Designing a minibinder for a bacterial TOBE domain-containing protein

The starting design is a 72-residue minibinder, largely helical with a strand near its N-terminus, and it has no reliably predicted way of sitting on its target. That target is a bacterial TOBE domain-containing protein, possibly just one domain of it.

Target sequence: MVTHDQEEALTMADRILVMDKGRLAQNGSPFDIYDRPATPFVAAFIGSMNFLQNAVKVGDAVYRVGGCDLQIKGENGTRREAVGSSATIAIRPEDIMIWADRREAHNTVLTEVQRIEYRGSIFRVGLQLKACNENTALVEADVPSEKIRRLNICPAMALPVQFPMDRLRVYSA

Starting design: GKLRMKMVMSPAEKKKMKKLAKVKDPKLQKALKEMKKIIETGELDLTEEEFEEFLETLEKEGVEEAIKSIAN

This is the structural model for those sequences.
Amino acid sequence: MVTHDQEEALTMADRILVMDKGRLAQNGSPFDIYDRPATPFVAAFIGSMNFLQNAVKVGDAVYRVGGCDLQIKGENGTRREAVGSSATIAIRPEDIMIWADRREAHNTVLTEVQRIEYRGSIFRVGLQLKACNENTALVEADVPSEKIRRLNICPAMALPVQFPMDRLRVYSA
Amino acid sequence: GKLRMKMVMSPAEKKKMKKLAKVKDPKLQKALKEMKKIIETGELDLTEEEFEEFLETLEKEGVEEAIKSIAN
Repeated sequence: MVTHDQEEALTMADRILVMDKGRLAQNGSPFDIYDRPATPFVAAFIGSMNFLQNAVKVGDAVYRVGGCDLQIKGENGTRREAVGSSATIAIRPEDIMIWADRREAHNTVLTEVQRIEYRGSIFRVGLQLKACNENTALVEADVPSEKIRRLNICPAMALPVQFPMDRLRVYSA
Repeated sequence: GKLRMKMVMSPAEKKKMKKLAKVKDPKLQKALKEMKKIIETGELDLTEEEFEEFLETLEKEGVEEAIKSIAN
């Protein structure tokens, strides 16, 4: 949920200046601030964001978090970081794809539905990630109300999701 | 034309600005008015030239000096 101040900034200004601890964290158009937040602070402050903490780089553009390997597209996957480096992986609720059937299988993760919050045309769905080895963090996905009804999505349901490679953000620890 | 700008700050940063806004100096009345506007709405309306100077001052000197630079 975007707060009143955040919603007003995203809809009414030509430029947004985001301040963090008395310093300029990012300035840009509303779209750029939202779509390409420069820091975890900006990402968390503007709109909603899922953060997967304690990720470790395990390969070229590949990060392991909670037993899952996530491939990240090109520039977001930072080739400059050494294998073994810590990172935070981020993705917005609206970018998580529910039901990745018949698509390429990269970044498909099984989840369990924990809760469902009605928001009008969409529901915010709380998902517990089910990694190969153990449970990981809880994430939220925005799911169209039509799809909730068609798939009968409900608490405790197993639900595969996909994290599109081009929608994942990486921040250094 | 002026650019409509929105300054987004944490509650802690807003609190700092509220303290600065309590200074009563007649020479700074315009700066105080702009500071209160930023605290209440986050809005700034600057020409492109004013914006570039504001950013430079903000990075080098901080928010108080940056606001003073546009108010004077």

Every structure, gain, loss and unchanged result here is a computed estimate, not a measurement. Swaps are always in the binder, and each design is compared with its parent, the best design so far.

Q: What does M7F, in the binder's strand, do?

A: It is predicted to be tolerated, with binding about level, and is not kept. Neither methionine nor the bulkier phenylalanine gives the binder a definite placement.

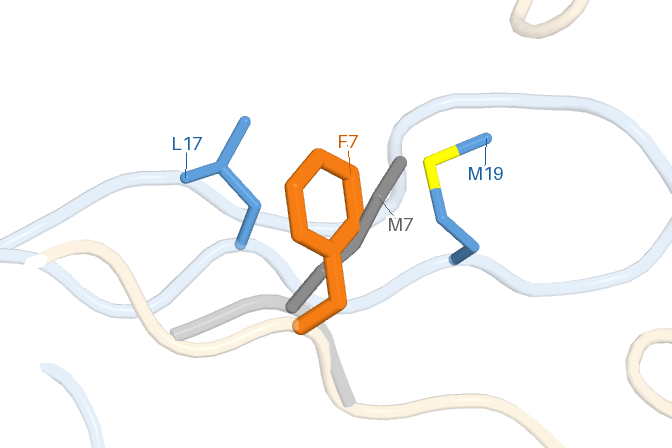
M7F near target L17 and M19, with the old side chain gray, the new one orange and target residues blue. These views use one predicted model apiece and draw its polar contacts as dashes; some don't hold up in repeat predictions, and the text doesn't count them.

Q: How about R4K in the strand with E13I in the first helix?

A: Computed binding goes down. One swap keeps a positive charge and the other replaces an acid with a hydrophobic branch, but there is no dependable pose to show which matters.

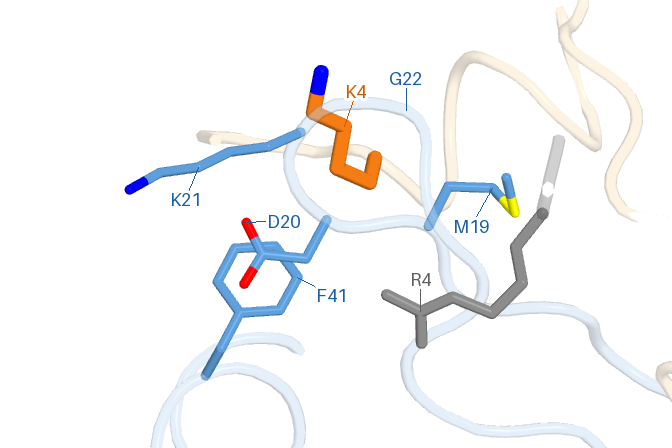
R4K with target M19, D20, K21, G22 and F41, the old binder laid onto the new pose.

Q: What follows from L3H just before the strand, K6D within it and L58V in the third helix?

A: The trio is predicted to be damaging. It reverses a charge and removes two leucines, though the binder's position remains too uncertain to suggest a cause.

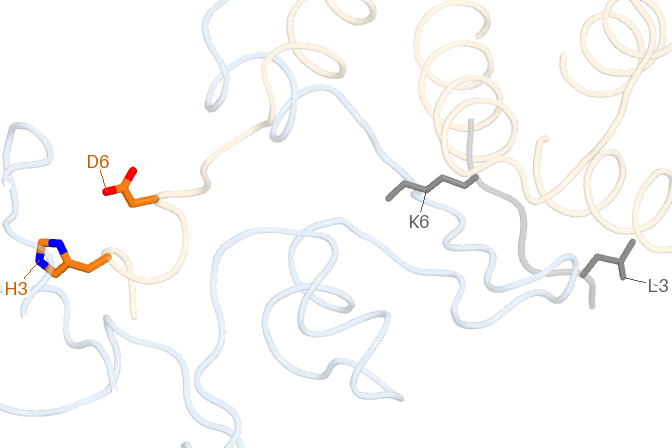
K6D and L3H, with the old binder superimposed on the new pose.

Q: What if R4Q is paired with F54N in the third helix?

A: Computed binding falls. A charge and an aromatic ring both give way to neutral amides, with no trustworthy contacts to explain the result.

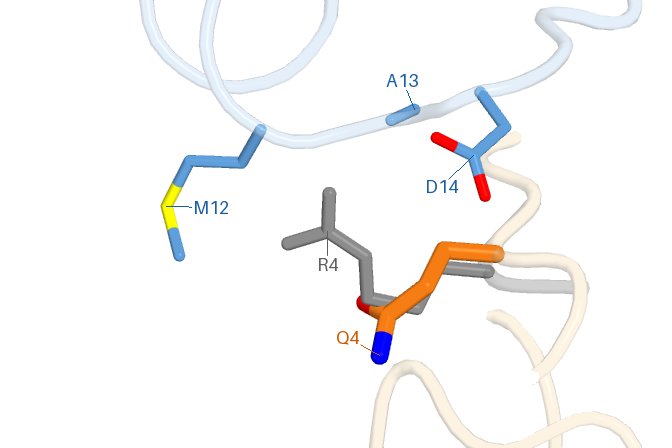
R4Q beside target M12, A13 and D14.

Q: How does the strand take M5Y and M9N?

A: The pair is predicted to be damaging. Two flexible, hydrophobic methionines become a phenol and a small amide, and the binder still finds no settled position.

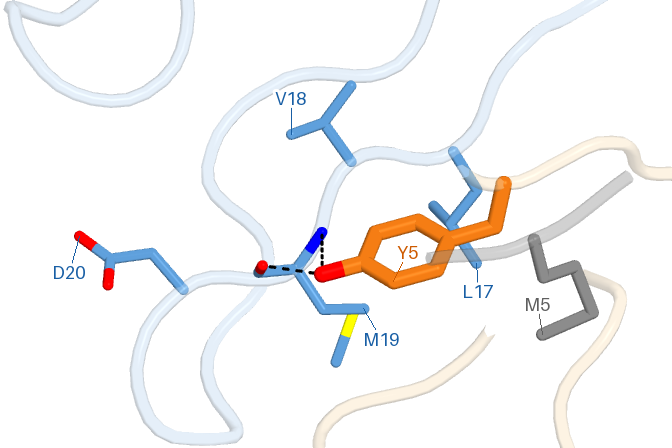
M5Y with target L17 through D20, the old binder laid onto the new pose.

Q: And if M9N comes with V8E?

A: Computed binding goes down again. Both swaps make the strand more polar, but neither is tested alone, and the pose stays unresolved.

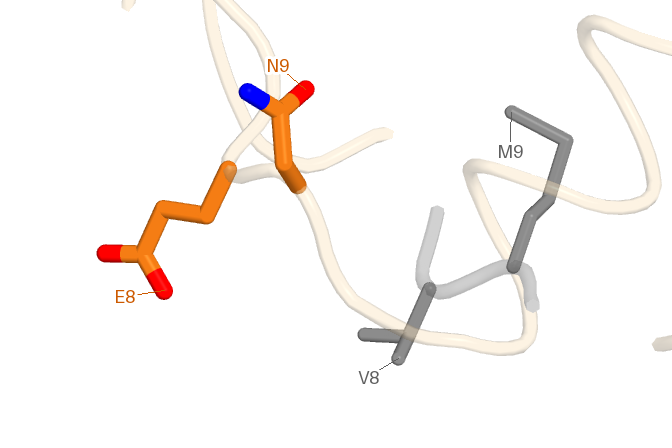
V8E and M9N, with the old binder overlaid on the new pose.

Q: What happens with L3N, V8L and, in the fourth helix, V63M?

A: The combination is predicted to be advantageous and becomes the parent. A clear pose appears, with the binder's strand paired along a target strand as in a beta sheet. Binder L8 makes backbone hydrogen bonds to target L17 and M19 and nestles against target D5, Q6, A9, I16, F45 and I46. Binder N3 meets target D14, and binder M63 rests on target M19. Leucine may reach this mostly hydrophobic patch better than valine, but the three swaps share the credit.

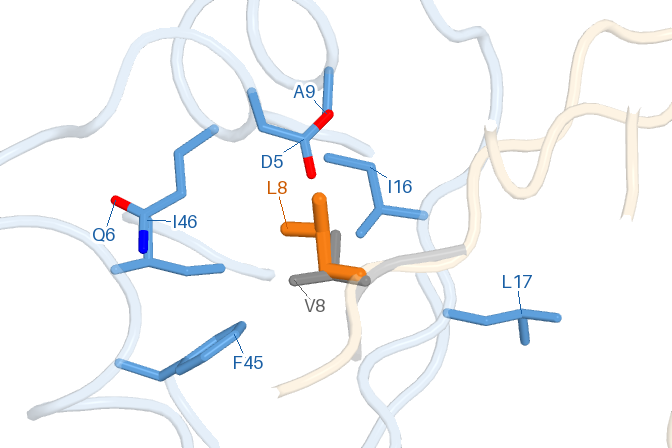
V8L among target D5, Q6, A9, I16, L17, F45 and I46.

Q: What comes of three aromatic swaps, L8Y, L58F and M63F?

A: Computed binding drops. Binder Y8 keeps the backbone pairing but, of leucine's packing partners, retains only target I16 and F45, which suggests a poorer fit. The salt bridge from binder K14 to target D5 also goes. New contacts, including binder F58 against target R23 and a backbone bond from binder F63 to target G22, do not compensate.

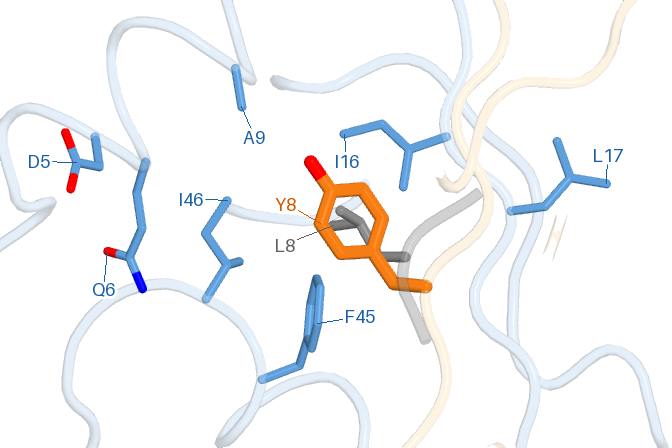
L8Y with nearby target residues including A9, I16, F45 and I46.

Q: What does M9F do by itself?

A: It is predicted to be severely damaging. Binder M9 lies against target M19, and with phenylalanine there the whole pose becomes uncertain. The rigid ring may be hard to accommodate among this parent's side chains.

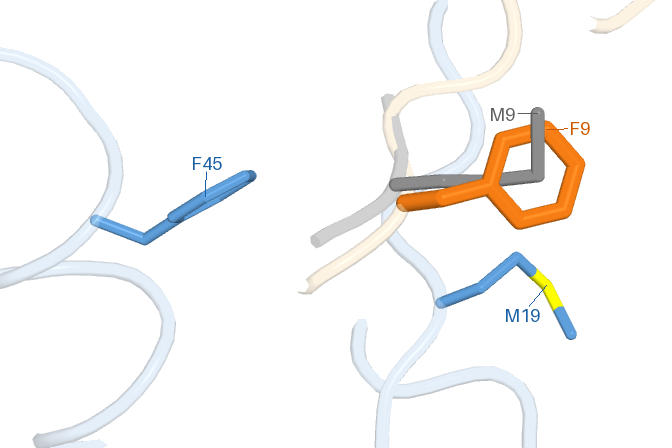
M9F near target M19 and F45.

Q: How do L8W, K14R in the first helix and E59L in the third fare?

A: Computed binding goes down. Binder W8 keeps the hydrophobic partners but loses target D5 and Q6. Binder R14 lacks lysine's salt bridge to target D5, binder L55 leaves target L17, and position 59 only grazes target L24 either way. The decline comes despite a new salt bridge from binder R4 to target D14 and hydrogen bonds from binder S10 to target M19 and D20.

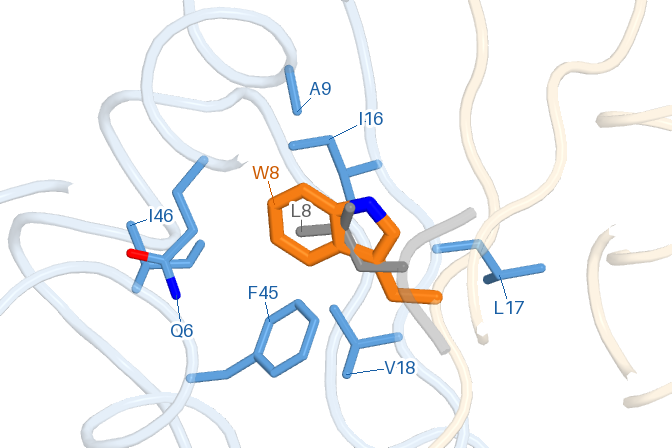
L8W among target residues including Q6, A9, I16, F45 and I46.

Q: What does M7V do by itself?

A: It is predicted to be damaging. Methionine and the shorter valine both touch target L17, so the contacts offer no clear reason.

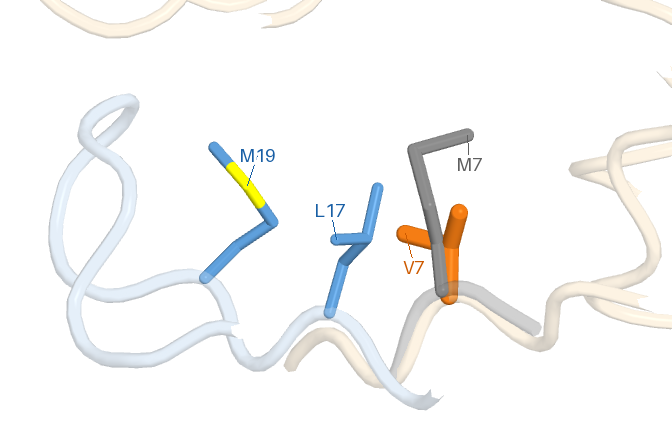
M7V beside target L17 and M19.

Q: What about L8I with L58N?

A: Computed binding decreases. Isoleucine branches closer to the backbone than leucine, and it packs against only target I16 and F45. At position 58, hydrophobic contact with target M19 and L24 gives way to hydrogen bonds with target G22, R23 and L24, while binder L55 loses target L17. Reduced nonpolar packing is a plausible cause, from either swap.

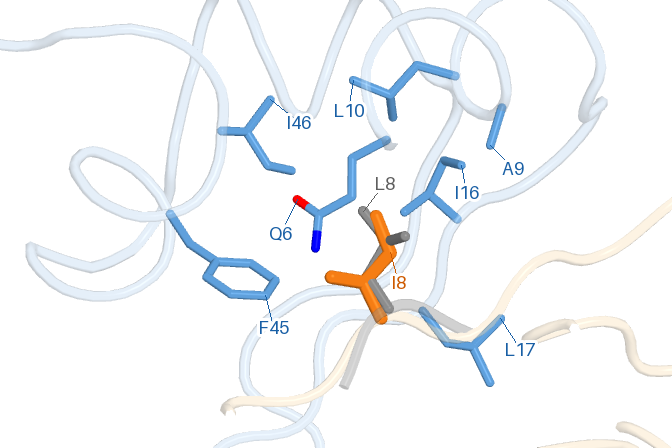
L8I with target residues including A9, L10, I16, F45 and I46.

Q: How does the strand respond to R4I, K6Y and L8W?

A: Computed binding falls steeply, and the pose is no longer dependable. In the parent, binder R4 and K6 pair their backbones with target D14, R15 and L17. R4 also leans on target M12, while K6 touches target A9 and forms a salt bridge with target D5. Long, positive side chains probably suit this acid-bearing stretch, although the tryptophan may share the blame.

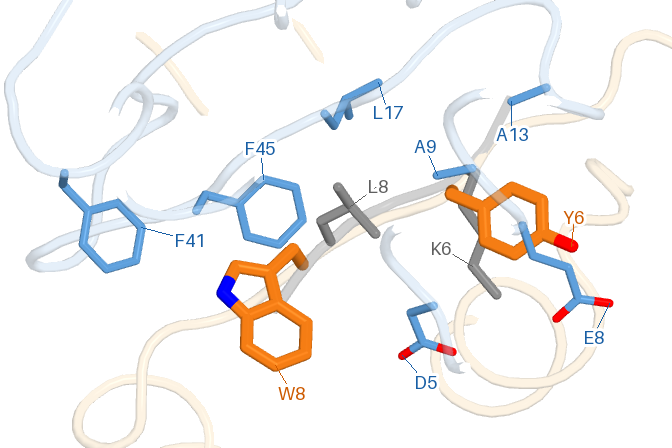
L8W and K6Y near target D5, E8, A9, A13, L17, F41 and F45.

Q: What if M7V and M9F are made together?

A: The pair is predicted to be advantageous and is carried forward, although each swap alone lowers computed binding. Binder V7 still touches target L17, and binder F9 touches target M19. Residues two apart on a strand point the same way, so the smaller valine may make room for the ring.

Binder R4 gains the salt bridge to target D14, binder S10 bonds to target M19 and D20, and the bridge from binder K14 to target D5 goes. These shifts also occur in the unsuccessful L8W, K14R and E59L design, so they cannot be the whole explanation.

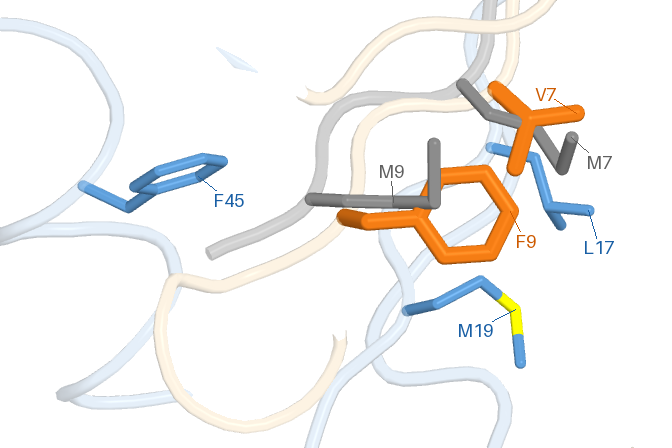
M7V and M9F with target L17, M19 and F45.

Q: What is the effect of L8P with F9V?

A: It is predicted to be highly damaging, and no clear pose survives. In this parent, binder L8 touches target I16 and pairs with the backbone of target L17 and M19. Proline has no amide hydrogen to donate and probably disrupts that pairing. Removing the ring that meets target M19 may also contribute.

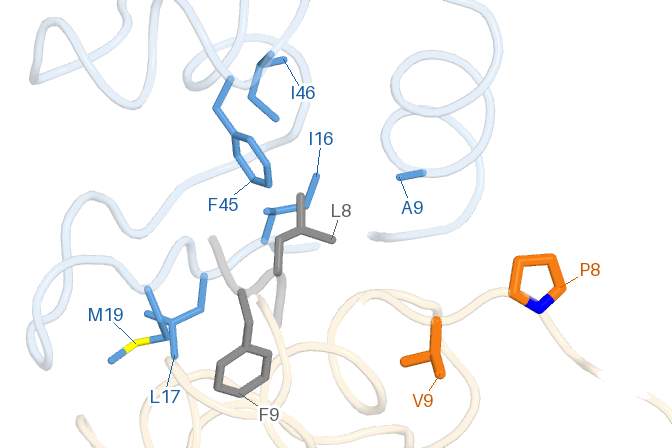
L8P and F9V laid onto the earlier design's pose, near target A9, I16, L17, M19, F45 and I46.

Q: What does P11E, at the start of the first helix, do?

A: Computed binding goes down sharply. Proline only brushes target F45, glutamate makes no lasting contact, and binder R4 loses its salt bridge to target D14. These changes hardly explain so large a drop; proline may help set the backbone's shape between strand and helix.

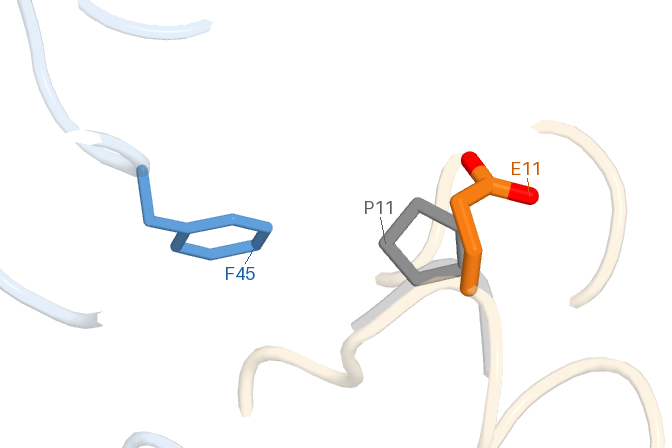
P11E beside target F45.

Q: How does N3K, in the loop before the strand, fare?

A: Computed binding goes up, and the swap is kept. Asparagine scarcely reaches target D14 in this parent, whereas lysine lies against it. A longer, positive side chain plausibly suits that acid, though no salt bridge between them is modelled.

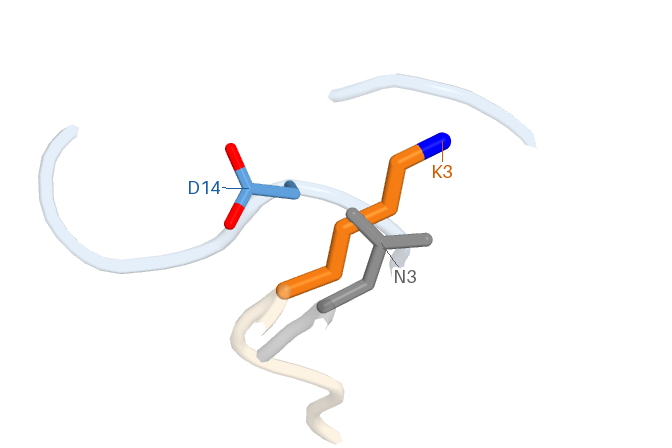
N3K beside target D14.

Q: What happens with E13D and A21L, both in the first helix?

A: They are predicted to be advantageous, and both are kept. The shorter binder D13 gives up packing against target M19 and K21, keeps hydrogen bonds to the backbone of target K21 and G22, and adds one to that of target D20. Binder M63 also gains contact with target G22. Binder position 21 has no consistent contact before or after. Aspartate may fit this target turn better, but an indirect effect of leucine cannot be excluded.

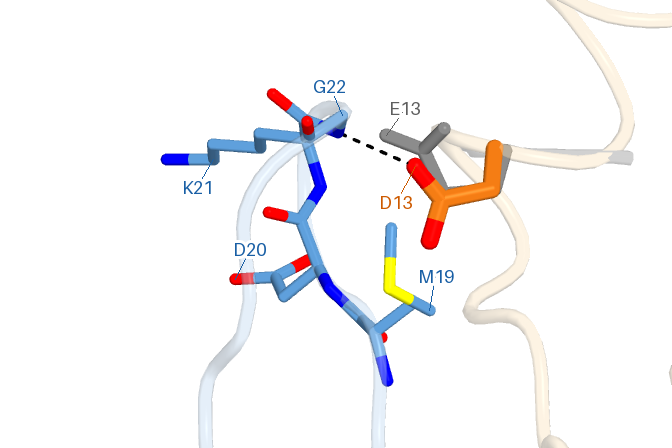
E13D with target M19, D20, K21 and G22.

This last design is the best overall, with computed binding far above the start. It carries L3K (by way of asparagine), M7V, V8L, M9F, E13D, A21L and V63M.

Final design: GKKRMKVLFSPADKKKMKKLLKVKDPKLQKALKEMKKIIETGELDLTEEEFEEFLETLEKEGMEEAIKSIAN

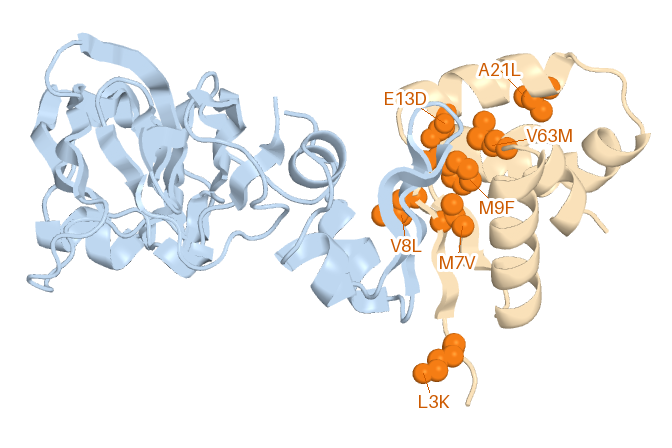
The final complex, with the target pale blue, the binder pale orange and side chains that differ from the start as orange spheres.

The predictions favor a binder whose residues 4, 6, 8 and 10 pair their backbones with the target stretch from D14 to M19. At one end, they favor long, positive side chains: binder K3 and R4 by target D14, and K6 over target A9 and A13. In the middle, they favor binder L8 against target A9 and I16, with V7 and F9 introduced together over target L17 and M19. At the other end, the small polar binder residues S10 and D13 hydrogen-bond to the target turn around D20. From the helices, binder F51, F54, L55, L58 and M63 provide hydrophobic cover for target L17, M19 and L24.

The predictions disfavor replacing binder P11 with glutamate, or making only one of M7V and M9F. They also disfavor designs with proline, isoleucine or a large aromatic at position 8, uncharged residues at 4 and 6, or asparagine at 58, although those swaps are only tested alongside others.